# Antibody Fv design against a Reinekea TIGR01244 family phosphatase

Target phosphatase sequence: MSWTQIADNYFVSPQITLADVEEASRQGFDTIICNRPDAEDPGQPTFEEISAAATRAGMACIHIPMVNINISSAQVEALKPIVAEDKKVLAYCRSGRRSAVLFEATTQG

Starting Fv, with the heavy chain (HC) and light chain (LC) each numbered sequentially: VH: EVQLVESGGGLVQPGGSLRLSCAASGFTFSGYYSTWVRQAPGKGLEWVSVIIPGGNTNYADSVKGRFTISRHNSKNTLFLQMNSLRAEDTAVYYCARQTLSFKMDVWGQGTTVTVSS VL: DIQMTQSPSSLSASVGDRVTITCRASQSIDFLLNWYQQKPGKAPKLLIFAADNLFTGAPSRFSGSGSGTDFTLTISSLQPEDFATYYCQQDIFFTDYTFGQGTKLEIK

Computed backbone of the complex, before any changes:
């Protein structure tokens, strides 16, 4: 529910729920990006659980895990093709900050 | 060089209006969060308003309904329209560039607004 | 609503001293805290972001630490040019920010 728009078609969020995946589909999102490694916090939905829900709702779901705010070139290269497709994206991690930083790296160098 | 320059401050009576401008050079405003922060005399910093890429806006409760932030991409300029001004709006007003990682890394020099009878 | 409380509100210290300024959030903000330096008559400058990341060009004598609710800015060896007011700022809510009330540092 706390989805922050950081570009025309790019939104970031804290950890999403399975209900949030359904809502993203209703709002016309095409792709969910998980920037959160599994098992960061107790009770955290796994990437597999979120991905299964996204697939059932007709969305792509991609894992680009980031353990901290420091960005690797591999993470940037994984995100660039997705950004280039100009589809509506919801990216998440614990707070959304890692997701925002990675997106910035693809657009500002 | 990346630079922000505010203008439009001045003396105004309570209930009056002013429009502040912030001209950007060395970067394109439309790709950033653009922010107004104010500082009353002898006081600390207070966030006022933000406009994000795509045009959505948000405001501090203290100014909501009275102030309007806008951006003119072709002029590379940020504005703050201030209506129904009150004495407590007296401050130096700074504009700031806010990166997509949400830190305010470039600030203008500020423009002074004085609301007084 | 997240309130940010800095301590102390002011202090005096000598060149070469180690100085510590604290910032406490009314609820957890994870590591999403920035520090700004403001000299008299000047705009603030970003010093530290994300609790402990030194901003480009900031002197290495500045460091930040903390997470959750308690954060610290440290100057390892105070210099004359460090006379300023320091502000912490939370940004966990991407479009709604709160600054601490400031800490004025005076050099003896």
């Amino acid at each position: 529910m706390s989805w922050t728009q950081i570009a025309d078609n790019y939104f970031v969020s804290p950890q999403i729920t399975l209900a949030d995946v359904e809502e993203a589909s209703r709002q016309g999102f095409d792709t969910i990006i998980c920037n959160r490694p599994d098992a960061e916090d107790p009770g955290q939905p796994t990437f597999e659980e979120i991905s299964a829900a996204a697939t059932r709702a007709g969305m792509a779901c991609i894992h680009i895990p980031m353990v901290n705010i420091n960005i690797s070139s591999a993470q940037v290269e994984a995100l660039k093709p997705i950004v280039a497709e100009d589809k509506k994206v919801l990216a998440y991690c614990r707070s959304g900050r890692r997701s925002a930083v990675l997106f910035e790296a693809t657009t500002q160098g | 060089e990346v630079q922000l320059v505010e203008s439009g401050g001045g003396l105004v009576q309570p209930g009056g209006s002013l429009r502040l401008s912030c001209a950007a050079s060395g970067f394109t405003f439309s790709g950033y969060y653009s922010t107004w922060v104010r500082q009353a005399p002898g006081k600390g910093l207070e966030w006022v308003s933000v406009i994000i890429p795509g045009g959505n806006t948000n405001y501090a409760d203290s100014v909501k309904g009275r102030f309007t932030i806008s951006r003119h991409n072709s002029k590379n300029t940020l504005f703050l329209q201030m209506n129904s001004l009150r004495a407590e709006d007296t401050a130096v007003y700074y504009c700031a560039r806010q990166t997509l990682s949400f830190k305010m890394d470039v600030w203008g020099q500020g423009t002074t607004v004085t609301v007084s009878s | 609503d997240i309130q940010m409380t800095q301590s102390p509100s002011s202090l005096s210290a000598s060149v070469g001293d180690r100085v510590t300024i604290t910032c406490r959030a009314s609820q957890s903000i994870d590591f999403l805290l920035n520090w700004y330096q403001q000299k008299p008559g000047k705009a603030p400058k970003l010093l530290i972001f994300a609790a402990d990341n030194l901003f480009t060009g900031a002197p290495s004598r500045f460091s930040g630490s903390g997470s959750g609710t308690d954060f610290t800015l440290t100057i390892s060896s105070l210099q004359p040019e460090d006379f300023a007011t320091y502000y912490c700022q939370q940004d966990i809510f991407f479009t709604d920010y709160t600054f601490g009330q400031g800490t004025k540092l005076e050099i003896k």

All structures and outcomes below are predictions from a structural model, unverified by experiment.

## 1. LC D91->F

LC D91, in CDR-L3, forms a salt bridge and a backbone hydrogen bond with R97, on a target helix. Predicted effect on affinity, LC D91->F: strongly detrimental. The candidate has no reliable bound pose and is dropped. Phenylalanine is bulky and uncharged, so it probably deprives the arginine of an important partner.

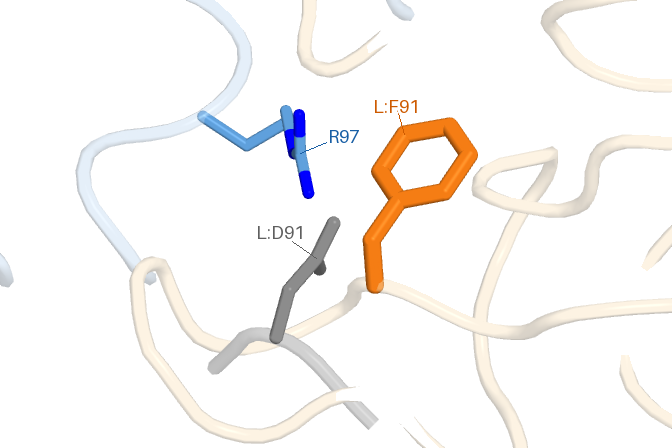
LC D91->F beside target R97, with the old side chain gray, the new one orange and target residues blue. These views use one predicted model apiece and draw its polar contacts as dashes; the text counts only contacts that most of the models share.

## 2. HC G54->M and LC L32->D

HC G54, in CDR-H2, has no consistent target contact, while LC L32, in CDR-L1, lies against target R97. Our calculations indicate that the pair favors complex formation, and this candidate becomes the parent sequence.

HC M54 reaches target Q5, A7 and D8, and LC D32 adds a salt bridge while still resting on R97. LC F31 also gains contact with target R97, and LC F94 with target A100. Added contact surface or charge pairing could be responsible; this candidate cannot separate them.

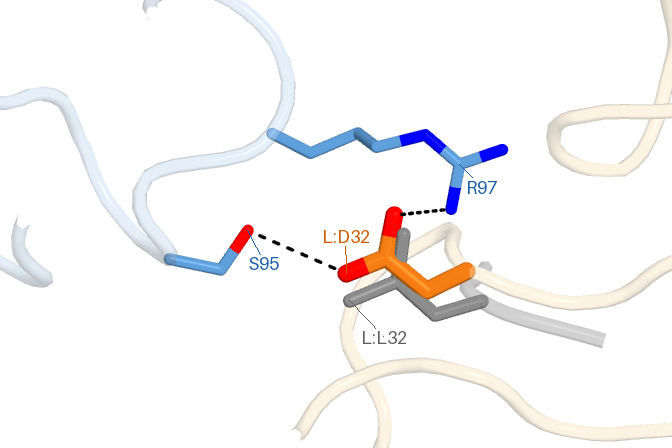
LC L32->D with target S95 and R97.

## 3. LC D91->F

In the new parent sequence, LC D91 shares target R97 with LC D32, each forming a salt bridge. The likely effect of LC D91->F is that binding gets much weaker. No dependable pose emerges, and the replacement is discarded. The second aspartate apparently cannot stand in for the first.

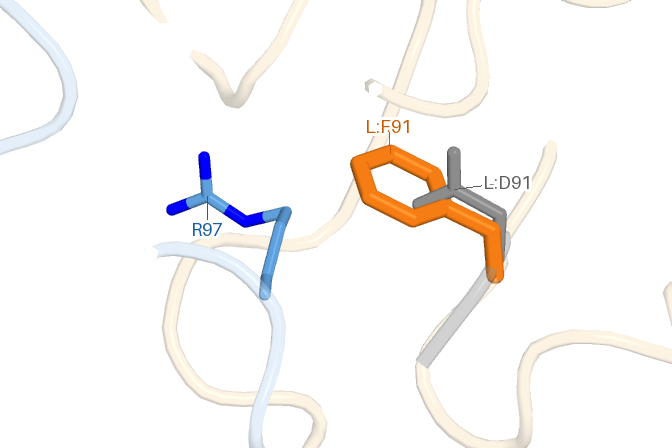
LC D91->F with target R97.

## 4. LC N53->Y and LC D91->F

LC N53, in CDR-L2, touches I69 in a target loop, and LC D91 pairs with target R97. Expected effect on affinity, both replacements together: strongly detrimental. The model cannot place this candidate with confidence, and neither change is kept. LC D91->F does as much damage alone, so little can be inferred about the tyrosine.

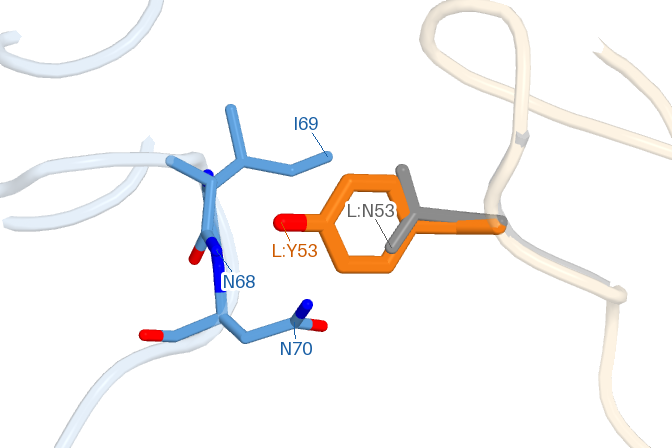
LC N53->Y overlaid on the parent pose, near target N68, I69 and N70.

## 5. HC S101->N

HC S101, in CDR-H3, makes two hydrogen bonds to the target's helical E104, one involving backbone. Our calculations indicate that asparagine strongly disfavors complex formation. With no reliable pose for the candidate, serine stays. Asparagine can also donate hydrogen bonds, but its larger amide may not fit where the short hydroxyl does.

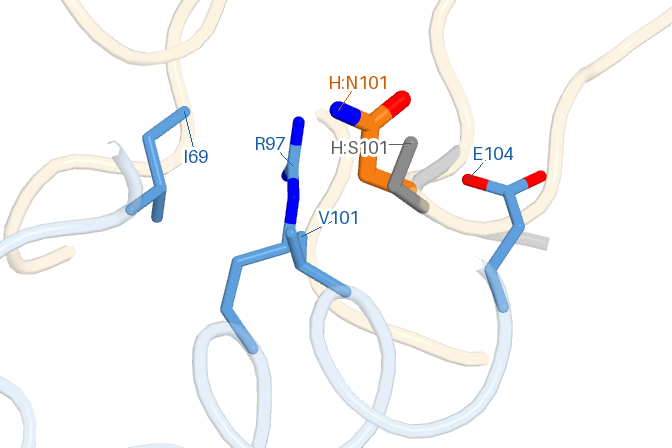
HC S101->N overlaid on the parent pose, with target I69, R97, V101 and E104.

## 6. HC G31->K

HC G31, in CDR-H1, makes no lasting contact with the target. The likely effect of HC G31->K is that binding gets neither stronger nor weaker. The lysine finds no steady partner either, presumably because it lies outside the interface. The parent sequence is unchanged.

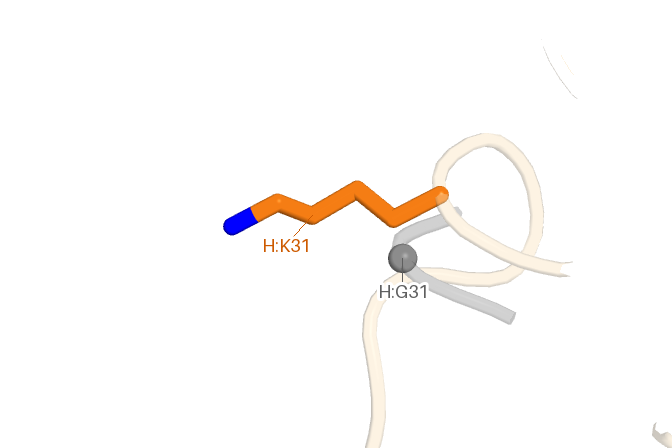
HC G31->K, with no target residue close enough to be drawn.

## 7. LC D32->R

LC D32 rests against target R97 and pairs with its charge. Predicted effect on affinity, LC D32->R: strongly detrimental. The candidate lacks a credible pose and is set aside. A long, positive side chain next to target R97 and near R98 probably brings both repulsion and crowding.

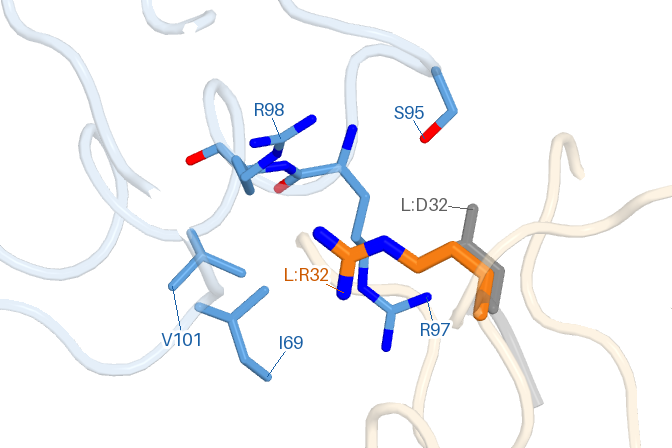
LC D32->R overlaid on the parent pose, with target I69, S95, R97, R98 and V101.

## 8. HC P53->N

HC P53, in CDR-H2, has no persistent target contact. Our calculations indicate that HC P53->N disfavors complex formation, so proline is retained.

The asparagine touches I6 on a target strand and hydrogen-bonds to its backbone, while LC F31 loses contact with target R97. The new contacts do not explain the decline. One possibility is that proline's rigid ring holds the loop in a useful shape.

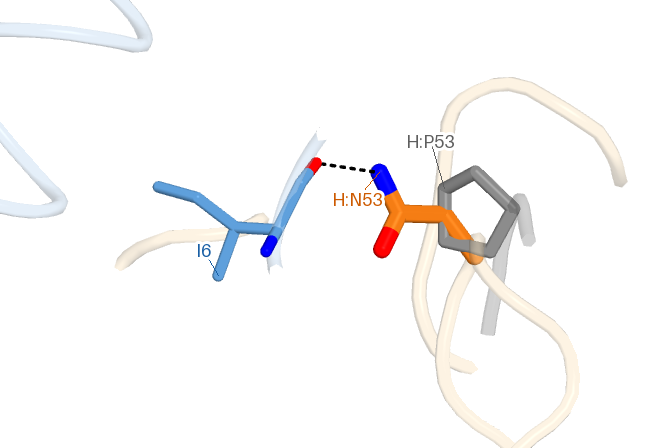
HC P53->N with target I6.

## 9. HC P53->N and LC D91->F

HC P53 has no steady partner on the target, whereas LC D91 is salt-bridged to target R97. The likely effect of replacing both is that binding gets much weaker. No convincing pose is found, and the candidate is dropped. Each replacement is unfavorable alone, and nothing suggests that one offsets the other.

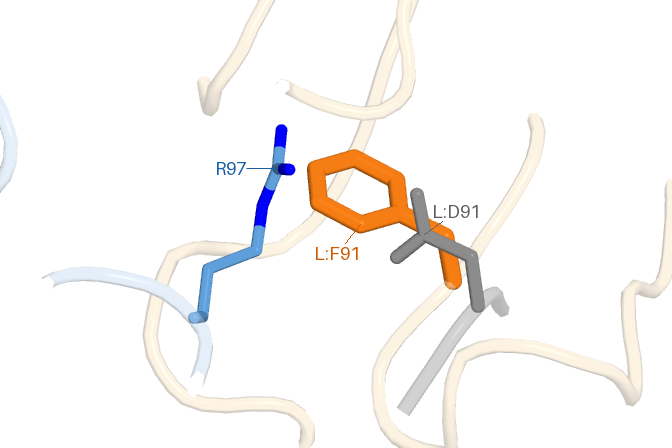
LC D91->F with target R97.

## 10. HC S101->D

HC S101 hydrogen-bonds twice to target E104. Computed effect on affinity, HC S101->D: strongly detrimental. The pose is unreliable, and serine again stays. Aspartate would put a negative charge beside the glutamate, but neutral asparagine fares as poorly, so size or hydrogen-bond geometry is the more plausible shared cause.

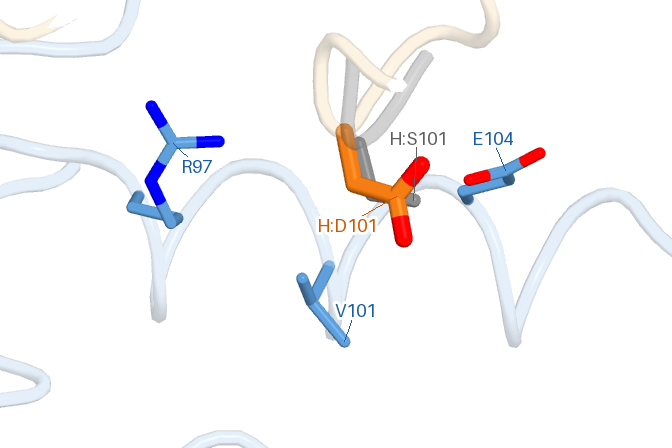
HC S101->D with target R97, V101 and E104.

## 11. LC D32->L

This replacement restores the starting leucine where LC D32 contacts and salt-bridges target R97. Our calculations indicate that it is roughly neutral toward complex formation, and the parent sequence keeps aspartate.

Leucine still lies against target R97, without the salt bridge. HC L100 gains target A100, while LC F31 loses target R97 and LC N53 loses target I69. This salt bridge therefore seems dispensable. The candidate differs from the start only by HC G54->M, which points to the methionine as the main source of the gain in candidate 2.

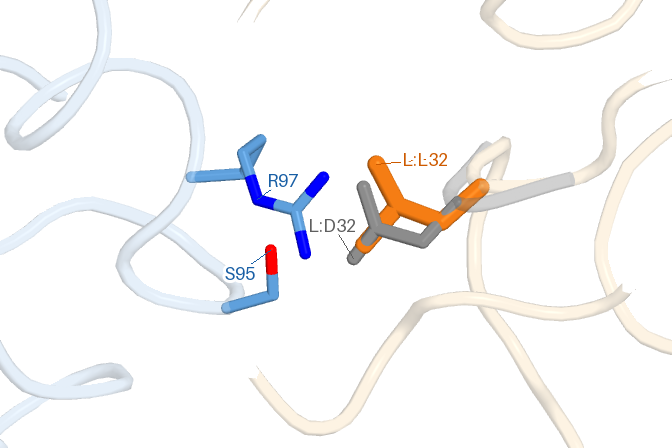
LC D32->L with target S95 and R97.

## 12. HC F102->G

HC F102, in CDR-H3, leans its ring on target R97. The likely effect of HC F102->G is that binding gets stronger, and the candidate becomes the parent sequence.

Glycine only grazes target R97, but nearby HC L100 gains contact with target A100. Removing the ring may relieve crowding, or the more flexible backbone may let the loop settle against the helix.

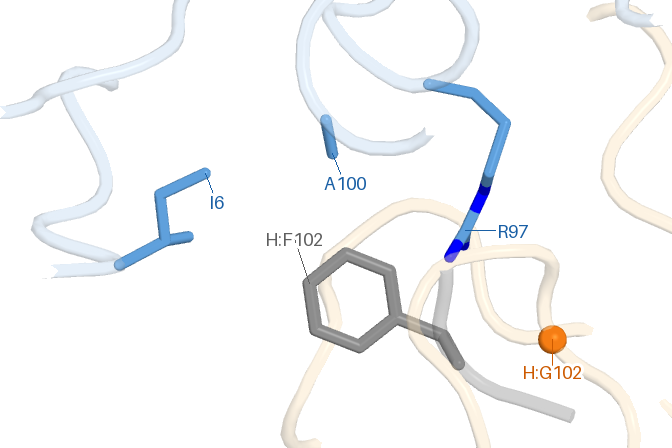
HC F102->G with target I6, R97 and A100.

## 13. HC L100->G and LC F94->S

HC L100, in CDR-H3, contacts target I6, A100 and E104, with backbone hydrogen bonds to R97 and E104. LC F94, in CDR-L3, covers target T4, V12, G96, R97 and A100. Predicted effect on affinity, both replacements together: strongly detrimental.

The candidate has no trustworthy pose and is discarded. Losing two large hydrophobic side chains probably leaves much of the target's strand and helix surface uncovered, though their separate contributions are unknown.

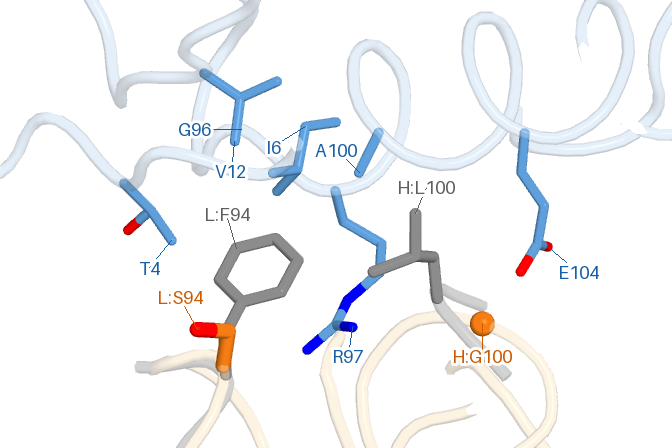
HC L100->G and LC F94->S overlaid on the parent pose, with target T4, I6, V12, G96, R97, A100 and E104.

## 14. LC D91->F

In the parent sequence carrying HC G102, LC D91 has a salt bridge and a backbone hydrogen bond to target R97. Our calculations indicate that phenylalanine disfavors complex formation, though less severely than before. Aspartate stays.

This time there is a pose, in which LC F91 lies against target R97 and keeps the backbone bond. The salt bridge is gone, as are the LC F31 contact with target R97, the LC D32 hydrogen bond to target S95 and the LC F94 contact with target G96. Aromatic packing seems a poor substitute for charge pairing here.

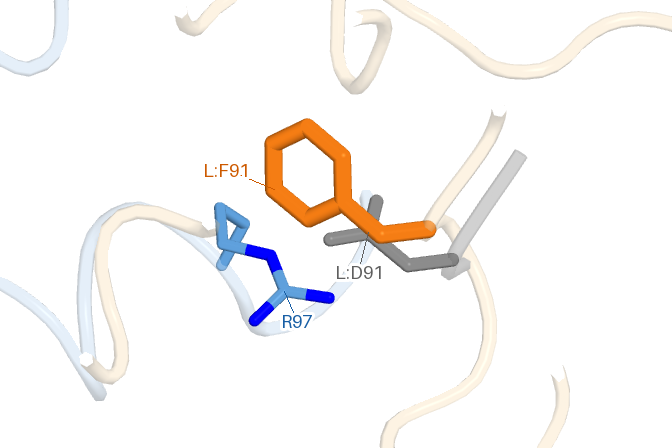
LC D91->F with target R97.

## 15. LC F49->W

LC F49, a framework residue just before CDR-L2, touches target I69. The likely effect of LC F49->W is that binding gets stronger, and this candidate becomes the parent sequence.

Tryptophan spans target I69 and V101, its larger ring plausibly burying more hydrophobic surface. CDR-H3 contacts also shift. HC S101 gains target V101 and a backbone hydrogen bond to target R97. HC L100 gains target F103 but gives up I6, A100 and its own backbone bond to R97.

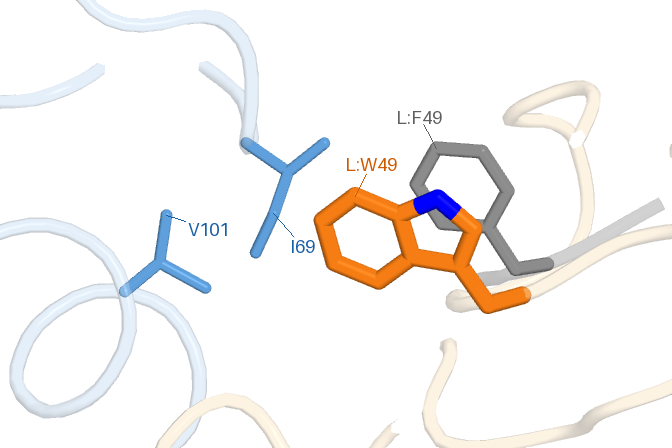
LC F49->W with target I69 and V101.

## 16. LC N53->Y and LC F93->H

LC N53 only brushes target I69 and N70, and LC F93, in CDR-L3, just reaches target T4. Effect on affinity, both replacements together: essentially none expected. Neither is carried forward.

The tyrosine settles against target I69, while the histidine has no regular contact. HC T99 gains a hydrogen bond to target E104 as HC L100 loses its packing there. Both positions may be peripheral, or their effects may cancel.

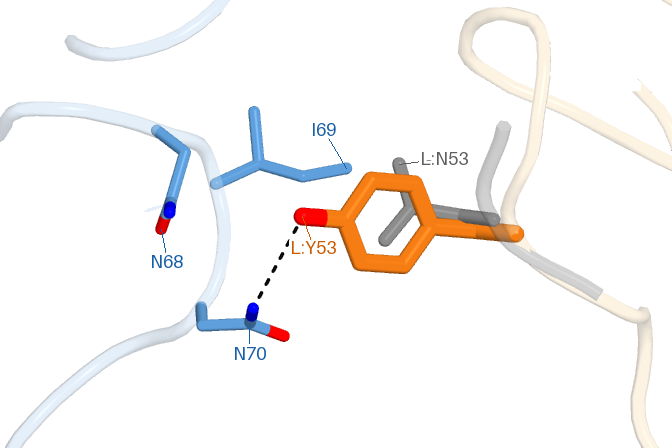
LC N53->Y with target N68, I69 and N70.

## Final design and target preferences

The best design is candidate 15, carrying HC G54->M, HC F102->G, LC L32->D and LC F49->W. It is predicted to bind much better than the start, with moderate confidence in the modelled interface.

Final sequence: VH: EVQLVESGGGLVQPGGSLRLSCAASGFTFSGYYSTWVRQAPGKGLEWVSVIIPMGNTNYADSVKGRFTISRHNSKNTLFLQMNSLRAEDTAVYYCARQTLSGKMDVWGQGTTVTVSS VL: DIQMTQSPSSLSASVGDRVTITCRASQSIDFDLNWYQQKPGKAPKLLIWAADNLFTGAPSRFSGSGSGTDFTLTISSLQPEDFATYYCQQDIFFTDYTFGQGTKLEIK

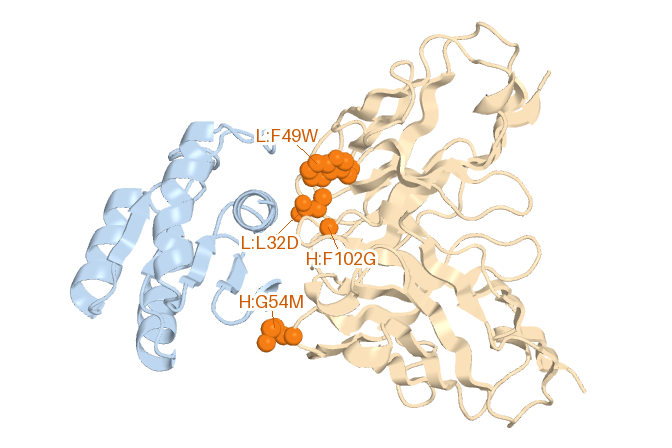
The final complex, target pale blue and binder pale orange, with side chains that differ from the start as orange spheres.

The predictions favor an interface centered on target R97, paired with aspartate at LC 91. Either aspartate or leucine suits LC 32. Target E104 is best served by the small hydroxyl of HC S101. LC D30 also forms a salt bridge with target R94, although that position is untested.

Around these polar contacts, the predictions favor hydrophobic coverage: tryptophan at LC 49 across target I69 and V101, methionine at HC 54 over target Q5, A7 and D8, and retention of the HC L100 and LC F94 pair. Glycine is preferred to phenylalanine at HC 102, so extra bulk does not always help.

They argue against phenylalanine at LC 91, arginine at LC 32, asparagine or aspartate at HC 101, asparagine in place of HC P53, and shrinking HC L100 and LC F94 together.